# Antibody Fv variants against a DUF4326 protein

The target was a DUF4326 domain-containing protein from Pseudomonadota. The site on it consisted of arginine-rich loops and adjoining stretches of strand and helix.

Target sequence: MTPQRVQLSRKKGWRMPPNTISVARPGRWGNPFSVLPELAPGTPVGRYVAMPNVEEAVAAFRRWLEEDPAGRRLAEEAKAQLAGRNLACWCPLDGPCHAQVLLELVNSRS

Starting Fv: VH: EVQLVQSGAEVKKPGASVKVSCKASGYTSTDYSYHWVRQAPGQGLEWIGGIFLFDGYTKYRRKFQGRVTMTADTSTSTVYMELSSLRSEDTAVYYCTRYEEGGPKETLDYWGQGTLVTVSS VL: DVQVTQSPSSLSASVGDRVTITCRSSQSLYDSDTPDSLSWYLHKPGKAPQLLIYGVSNRDSGVPDRFSGSGSGTDFTLTISSLQPEDFATYYCLQELLLPFTFGQGTKVEIK

Predicted starting complex, target first:
């Protein structure tokens, strides 16, 4: 089975599918680039960085995983722990999500 | 099932430090974060900070930044909060609580019994 | 940081009354990653806080159906449809969208 994105739900009766890990906030796999359009882009908010929209937040996450020492460390941990698993987040499946970045990262390499 | 058991009450003088422990029994998963919440007499609940067990990431409320340190020993399923430079206004009941990461609840679902810390001269 | 403010600070009520407590956040609690991250807790002196409602409207296991939560964005409500003797307590909302987590200041519900 090809690992896929899953959309989390609080609807009564919804259950996490088998072989699925949440990558949503505030957990360790959450995107540190948060959509907070009220703040100037790049404004630090605790461990998060404000971004104007989801497209830019996901793009920033991709660059961070590749270029930042902390991001590269997370990327290596993700390859060890998330490969082969479905990744769940609240984002609509037809829109951008950092879960897709993680899926591509961890399933395109050994 | 899941129980969070905290260390006993402490009496401290101003300027001292206190270290409170919280042991999670029956369970050792790193899929959780642990948070500390206090209630001073006549006051509401106040979130102090949290520690994410998987990577040791910590976040503290700004008013405690520089005075609080949270650590974990995953081999014993125990988390610790150390608060230094104690003041009389730090007198409170301190609770540890668990946050479920990656589940449908994603909230603080289990709470320790509380630890009274009294700061008096 | 996200601030949350409860109303009222206290209220007096009789057994059987309908009680409504509101919580307002300083910014929307909706985010594409974690929508609707608002919880409600009950707290009695000498006891640990007890989870009532998570994710705005979901009752925790064992919580009676007289408790309900609603709202979205910045405005949220806890309703107790018919107050019982064991419901006299202080109630708190908590935002869990962003760290630091922040509690409302609390609403004390007292016997009239």
């Amino acid at each position: 089975m090809t690992p896929q994105r899953v959309q989390l739900s609080r609807k009564k009766g919804w259950r996490m599918p088998p072989n699925t890990i949440s990558v949503a906030r505030p957990g360790r796999w959450g995107n540190p680039f948060s959509v907070l359009p009220e703040l100037a882009p790049g404004t630090p908010v605790g461990r998060y960085v404000a971004m104007p929209n989801v497209e830019e937040a996901v793009a920033a996450f991709r660059r961070w995983l590749e270029e930042d020492p902390a991001g590269r460390r997370l990327a290596e941990e993700a390859k060890a722990q998330l490969a082969g698993r479905n990744l769940a987040c609240w984002c609509p499946l037809d829109g951008p999500c950092h879960a897709q970045v993680l899926l591509e990262l961890v399933n395109s390499r050994s | 099932e899941v129980q969070l058991v905290q260390s006993g009450a402490e009496v401290k003088k101003p300027g001292a430090s206190v270290k409170v422990s919280c042991k999670a029994s029956g369970y050792t998963s790193t899929d959780y974060s642990y948070h500390w919440v206090r209630q001073a007499p006549g006051q509401g609940l106040e979130w102090i900070g949290g520690i994410f067990l998987f990577d040791g990431y910590t976040k503290y409320r700004r008013k405690f930044q520089g005075r609080v340190t949270m650590t974990a020993d995953t081999s014993t399923s125990t988390v610790y909060m150390e608060l230094s430079s104690l003041r009389s206004e730090d007198t409170a009941v301190y609770y540890c609580t668990r946050y479920e990461e990656g589940g449908p609840k994603e909230t603080l679902d289990y709470w320790g019994q509380g630890t009274l810390v009294t700061v008096s001269s | 940081d996200v601030q949350v403010t409860q109303s009222p600070s206290s209220l007096s009520a009789s057994v059987g009354d309908r009680v409504t407590i509101t919580c307002r956040s300083s910014q929307s609690l909706y985010d594409s990653d974690t929508p609707d991250s608002l919880s409600w807790y009950l707290h009695k002196p000498g006891k640990a806080p007890q989870l009532l409602i998570y994710g705005v409207s979901n009752r925790d296991s064992g919580v009676p159906d007289r408790f309900s939560g609603s709202g979205s964005g910045t405005d949220f409500t806890l309703t107790i449809s018919s107050l019982q003797p064991e419901d006299f307590a202080t109630y708190y909302c908590l935002q869990e969208l962003l760290l630091p987590f922040t509690f409302g200041q609390g609403t004390k519900v007292e016997i009239k």

All structures were computer models, and the effects on binding were predicted from them, not measured. Binder residues carry H: or L: for the heavy or light chain, and target residues have no prefix. Numbering is sequential along each chain. Each design was made from the baseline, meaning the best design so far.

## CDR-H2, CDR-H3 and CDR-L1

When H:Phe52Asn, H:Tyr57Leu and L:Thr34Ser were introduced into the starting Fv, predicted binding weakened. Neither Fv could be placed reliably on the target, so contacts offered no explanation.

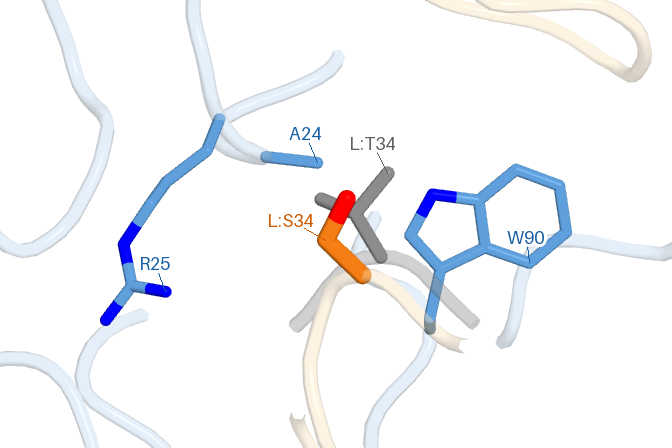
L:Thr34Ser, with the old side chain in gray, the new one in orange, and target Ala24, Arg25 and Trp90 in blue. Each close-up shows one of several predicted models, with close polar atoms joined by dashes; the description keeps to bonds found in a majority of the models.

With H:Tyr57Phe, H:Pro104Asp and L:Asp36Asn, affinity was expected to stay put. The binding geometry remained uncertain, and the starting Fv stayed the baseline.

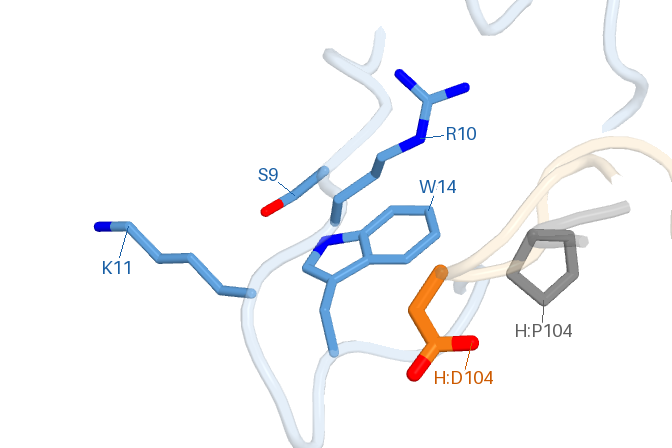
H:Pro104Asp with target Ser9, Arg10, Lys11 and Trp14.

The pair H:Glu106Gln and L:Ser32Leu was predicted to enhance affinity and became the baseline. A credible complex emerged, in which H:Gln106 hydrogen-bonded to the Arg25 backbone and to Trp90, also resting against that tryptophan, while L:Leu32 lay against Val35. An amide can donate hydrogen bonds where a carboxylate cannot, and leucine suits a nonpolar neighbor, so either replacement may have helped.

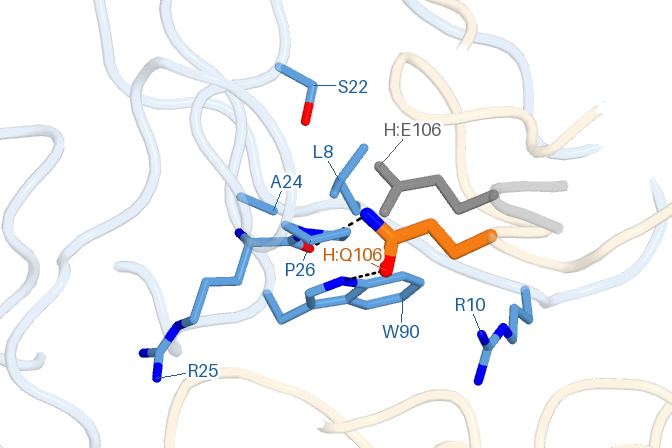
H:Glu106Gln with target residues including Arg25 and Trp90.

## CDR-H3 and CDR-L2 near Met16 and Arg10

When H:Gly102Asn and L:Gly55Glu were added, modelled binding weakened greatly. The heavy-chain glycine had grazed Met16 and Ser22, and the light-chain one Arg10. The variant had no dependable placement, leaving the cause unresolved.

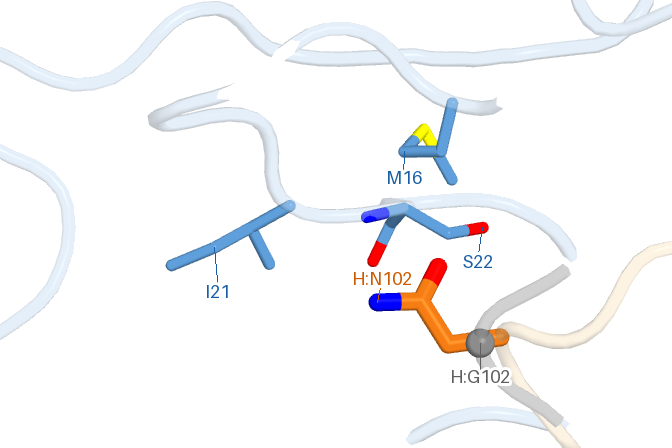
H:Gly102Asn laid onto the baseline pose, with target Met16, Ile21 and Ser22.

With H:Gly102Leu and L:Asn58Gln, affinity was expected to fall. Leucine gained no real hold on Met16 or Ser22, L:Gln58 gave up the asparagine's contact with Arg10, and H:Gln106 lost its bond to the Arg25 backbone. The larger side chains apparently offered nothing to offset those losses.

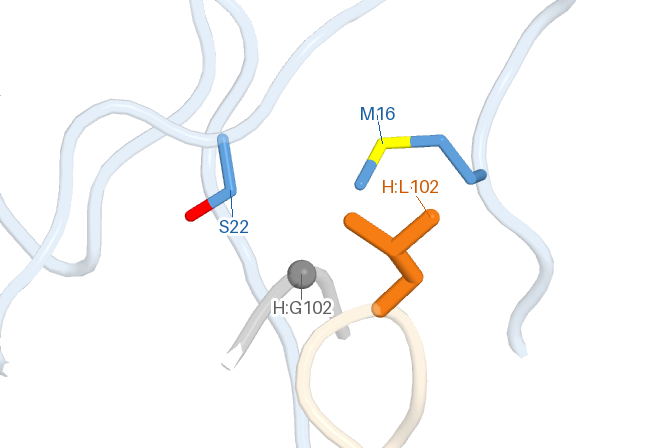
H:Gly102Leu with target Met16 and Ser22.

## CDR-H3 and the light-chain loops

H:Pro104Leu with L:Asp33Tyr was predicted to be affinity-neutral and was not kept. Leucine preserved the backbone hydrogen bond to Arg10 and the Trp90 contact, adding Leu8 and Trp14. Tyrosine traded a salt bridge with Arg25 for a hydrogen bond to Asn31 and packing among Arg25, Asn31, Cys89, Cys91 and His98, while L:Leu32 moved from Val35 to Val54. Gains and losses may have cancelled.

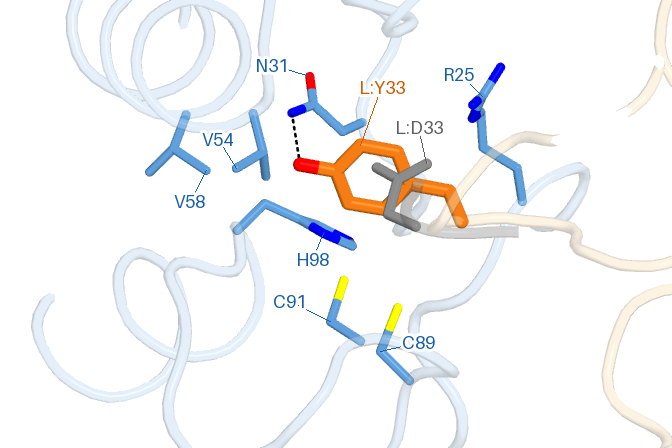
L:Asp33Tyr with target residues including Arg25, Asn31, Cys89, Cys91 and His98.

When H:Pro104Asp was introduced alone, predicted binding improved, giving a new baseline. Proline's backbone bond to Arg10 and its Trp90 contact gave way to packing against Arg10 and Lys12, a hydrogen bond to the Gly13 backbone and a main-chain bond with Trp14.

The Fv also shifted. H:Phe52 reached Gly27, H:Phe54 left Arg28 for Ile21 and Leu82, H:Tyr57 left Arg47, and H:Gln106 lost its Arg25 bond. The benefit may have come from this repositioning and seemed to depend on context, since the same replacement had been part of a neutral design earlier.

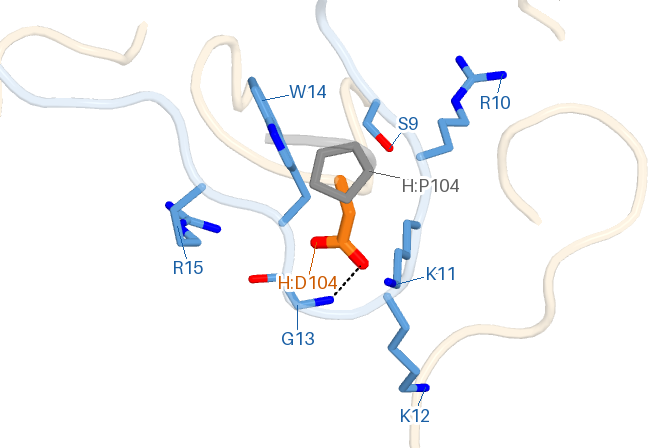
H:Pro104Asp with target Ser9 through Arg15, the old binder laid onto the new pose.

With H:Glu101Leu, L:Leu32Tyr and L:Asp36Gln, affinity was expected to rise, and all three were carried forward. L:Tyr32 lay against Val54 and Cys91, where leucine had met Val35. H:Leu101 only skimmed the target, like the glutamate before it, and L:Gln36 kept a backbone bond to Arg10. The tyrosine was the clearest structural change, but its contribution was not isolated.

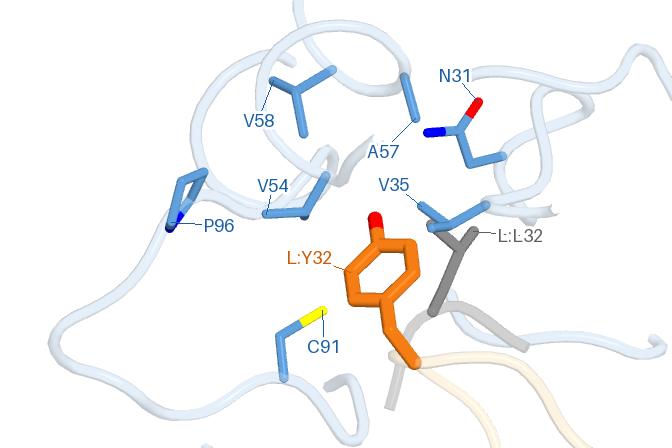
L:Leu32Tyr with target residues including Val35, Val54 and Cys91.

The combination H:Leu101Trp, H:Asp104Pro, L:Leu98Asp and L:Phe101Met was predicted to enhance affinity and became the baseline. Tryptophan's broad ring covered Ser22, Pro26 and Gly27. Where L:Leu98 had leaned on Arg25 and Tyr48, aspartate formed a salt bridge with Arg47 and a hydrogen bond to Tyr48.

H:Pro104 gave up the Gly13 and Trp14 bonds but bonded to Arg10 through its backbone, as did H:Lys105, and L:Tyr32 gained a hydrogen bond to Asn31. These gains apparently outweighed L:Met101's looser contact with Pro26 and H:Phe52's departure from Gly27.

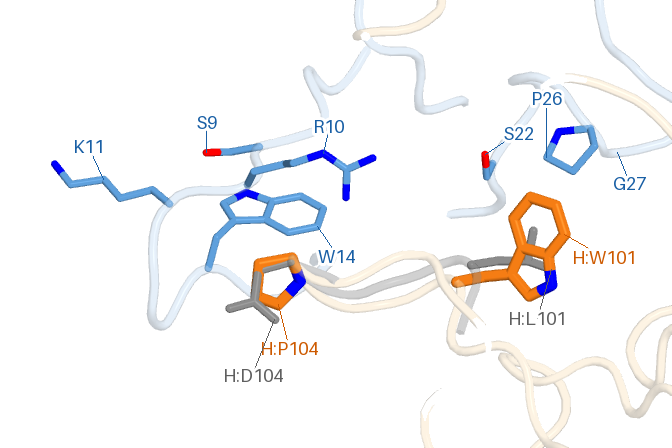
H:Asp104Pro and H:Leu101Trp with target residues including Arg10, Trp14, Ser22, Pro26 and Gly27.

When H:Trp101Asp, H:Pro104Leu and L:Thr34Gly went in, computed binding weakened sharply, and no trustworthy complex remained. L:Thr34 had merely brushed Trp90, and H:Leu104 had been tolerated in another setting. That made the exchange of a well-packed ring for a small charged group the likeliest cause.

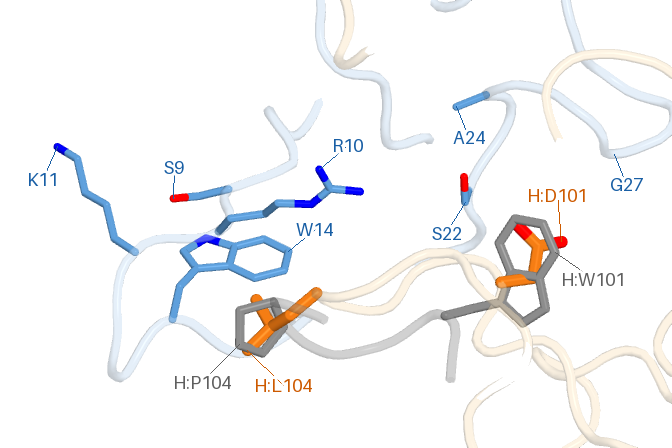
H:Pro104Leu and H:Trp101Asp with target residues including Arg10, Trp14, Ser22 and Gly27.

## Around Arg25, Val54 and Arg47

With L:Asp31Asn, affinity was expected to hold steady, and the baseline stood. Asparagine kept the packing against Ser34 and the bond to the Val35 backbone, but lost the Arg25 salt bridge and Ser34 hydrogen bond. The charge seemed dispensable, perhaps because burying it cost about as much as pairing it returned.

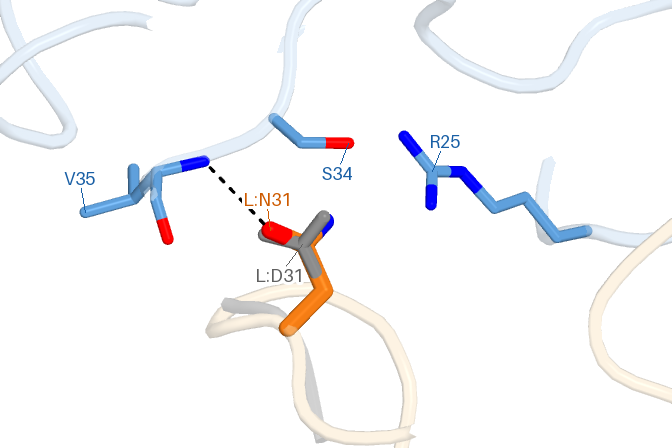
L:Asp31Asn with target Arg25, Ser34 and Val35.

L:Asp33Phe was predicted to be affinity-neutral and was set aside. Aspartate had made only glancing contacts, including Arg25 and Cys91. Phenylalanine reached Val54 and L:Thr34 settled against Trp90, but L:Asp31 lost its Ser34 packing and Val35 bond. As with tyrosine here, a ring seemed to redistribute contacts without net benefit.

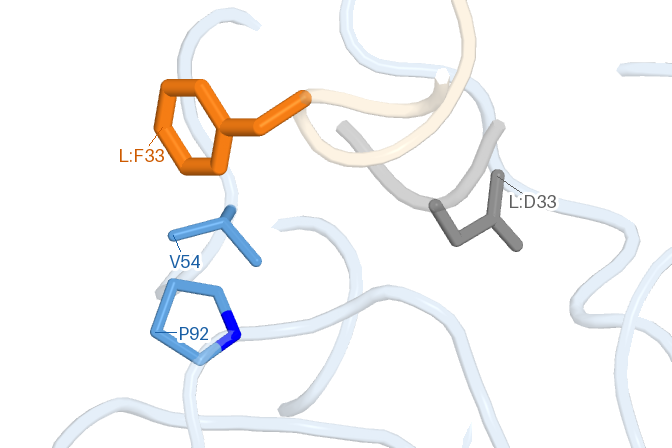
L:Asp33Phe with target Val54 and Pro92, the old binder laid onto the new pose.

When H:Tyr57Phe, H:Trp101Glu, H:Gln106Glu and L:Tyr32Ser were introduced, predicted binding became far weaker. The variant could not be positioned with confidence. The replaced residues had engaged Arg28, the Pro26 surface, Trp90 and the Val54 patch respectively, so several supports may have failed together.

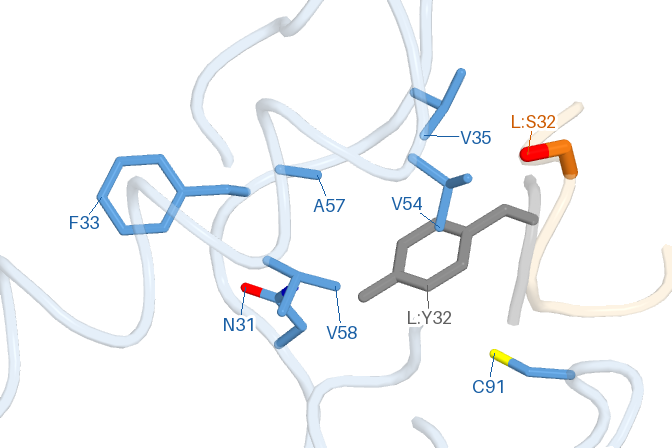
L:Tyr32Ser with target residues including Asn31, Val35, Val54 and Cys91.

With L:Asp98Leu, affinity was expected to decrease. Leucine still touched Tyr48 but could neither hydrogen-bond to it nor pair with Arg47, which now lay near the like-charged H:Arg62. H:Trp101 also lost its Ser22 contact. This lone reversal suggested that the aspartate contributed in its own right, probably by balancing positive charge.

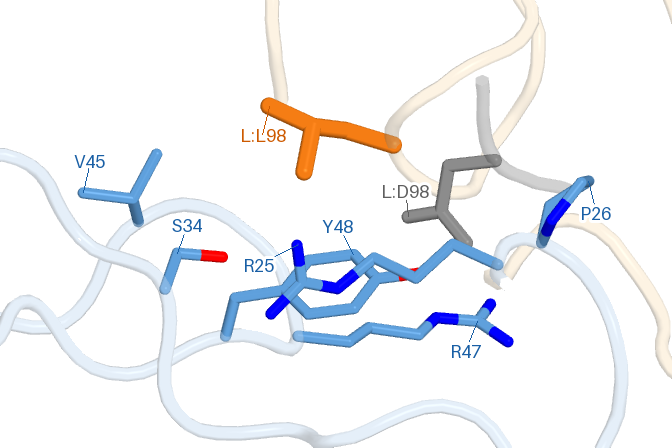
L:Asp98Leu with target residues including Arg25, Arg47 and Tyr48.

The prediction for L:Thr34Met was neutral, so threonine stayed. Methionine exchanged a faint contact with Trp90 for packing along Arg25, which apparently added little.

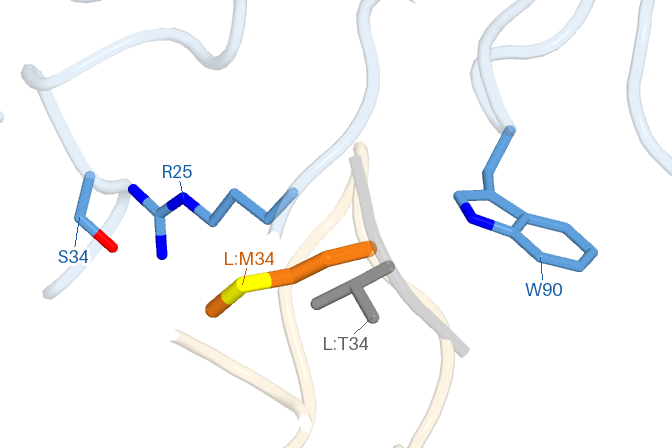
L:Thr34Met with target Arg25, Ser34 and Trp90.

## CDR-H2 near Ile21 and Leu82

When H:Phe54Leu, H:Tyr57Glu and H:Gly102Met were introduced, modelled binding dropped steeply. Phenylalanine had spanned Ile21, Gln81, Leu82 and Arg85, whereas leucine reached only Ile21. H:Glu57 added a salt bridge with Arg28, H:Asp55 gained packing there, and H:Met102 lay against Met16 while keeping their main-chain bond. These additions did not compensate, which pointed to the missing ring without proving it responsible.

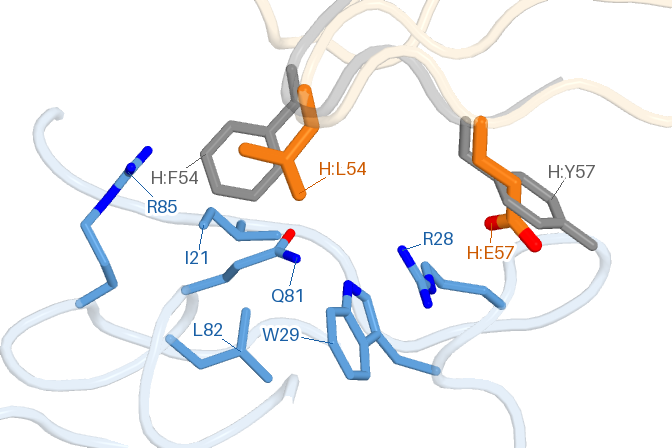
H:Phe54Leu and H:Tyr57Glu with target residues including Ile21, Arg28, Gln81, Leu82 and Arg85.

With H:Phe54Arg, H:Trp101Pro, L:Tyr32Gly and L:Ser37Thr, affinity was expected to fall greatly. H:Arg54 retained only the Ile21 packing and brought positive charge close to Arg85. Proline and glycine left just marginal contacts where the aromatic rings had been, while L:Thr37 grazed Arg10 as serine had. Lost packing and repulsion probably combined.

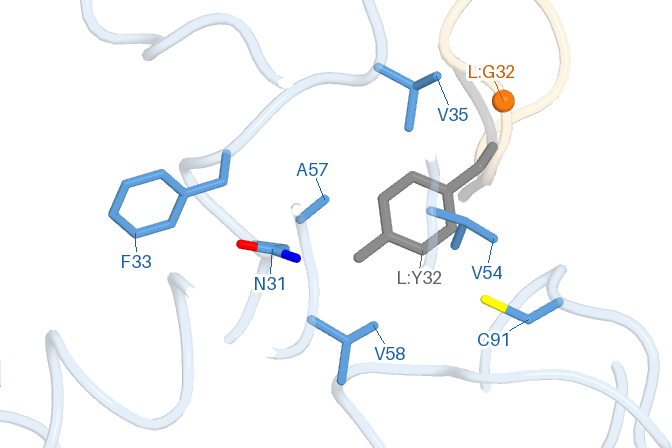
L:Tyr32Gly with target residues including Asn31, Val35, Val54 and Cys91.

## The whole interface

The best design carried H:Glu101Trp, H:Glu106Gln, L:Ser32Tyr, L:Asp36Gln, L:Leu98Asp and L:Phe101Met relative to the start. Its predicted binding was far better, and its interface was modelled with confidence.

Best Fv: VH: EVQLVQSGAEVKKPGASVKVSCKASGYTSTDYSYHWVRQAPGQGLEWIGGIFLFDGYTKYRRKFQGRVTMTADTSTSTVYMELSSLRSEDTAVYYCTRYEWGGPKQTLDYWGQGTLVTVSS VL: DVQVTQSPSSLSASVGDRVTITCRSSQSLYDYDTPQSLSWYLHKPGKAPQLLIYGVSNRDSGVPDRFSGSGSGTDFTLTISSLQPEDFATYYCLQELDLPMTFGQGTKVEIK

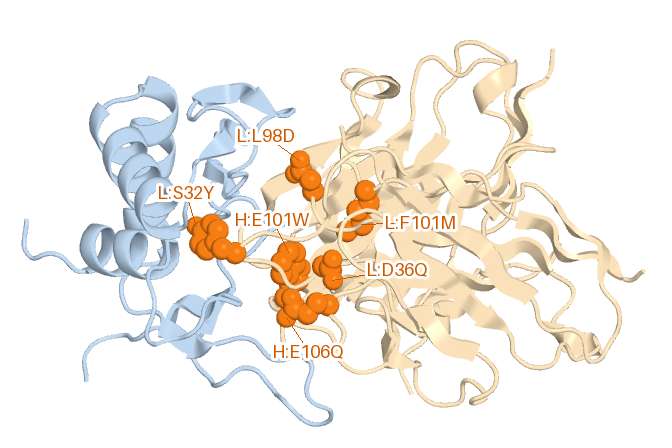
The final complex, with the target in pale blue, the binder in pale orange and side chains differing from the start as orange spheres.

The predictions favored aromatic side chains on separate patches: H:Phe54 against Ile21 and Leu82, H:Trp101 over Ser22, Pro26 and Gly27, and L:Tyr32 against Val35, Val54 and Cys91 with a hydrogen bond to Asn31. They also favored neutral H:Gln106 beside Trp90. All of these preferences were inferred from grouped replacements.

The best-isolated preference in this interface was for an acid, L:Asp98, facing Arg47 and Tyr48. H:Asp55 paired with Arg28 but was never varied. CDR-H3 added backbone bonds from H:Gly102 to Met16 and from H:Pro104 and H:Lys105 to Arg10.

The predictions gave little reward for charge at L:Asp31 or extra bulk at L:Asp33 and L:Thr34. They disfavored designs that shrank or charged the aromatic anchors, enlarged H:Gly102, or left positive charge facing Arg47 or Arg85.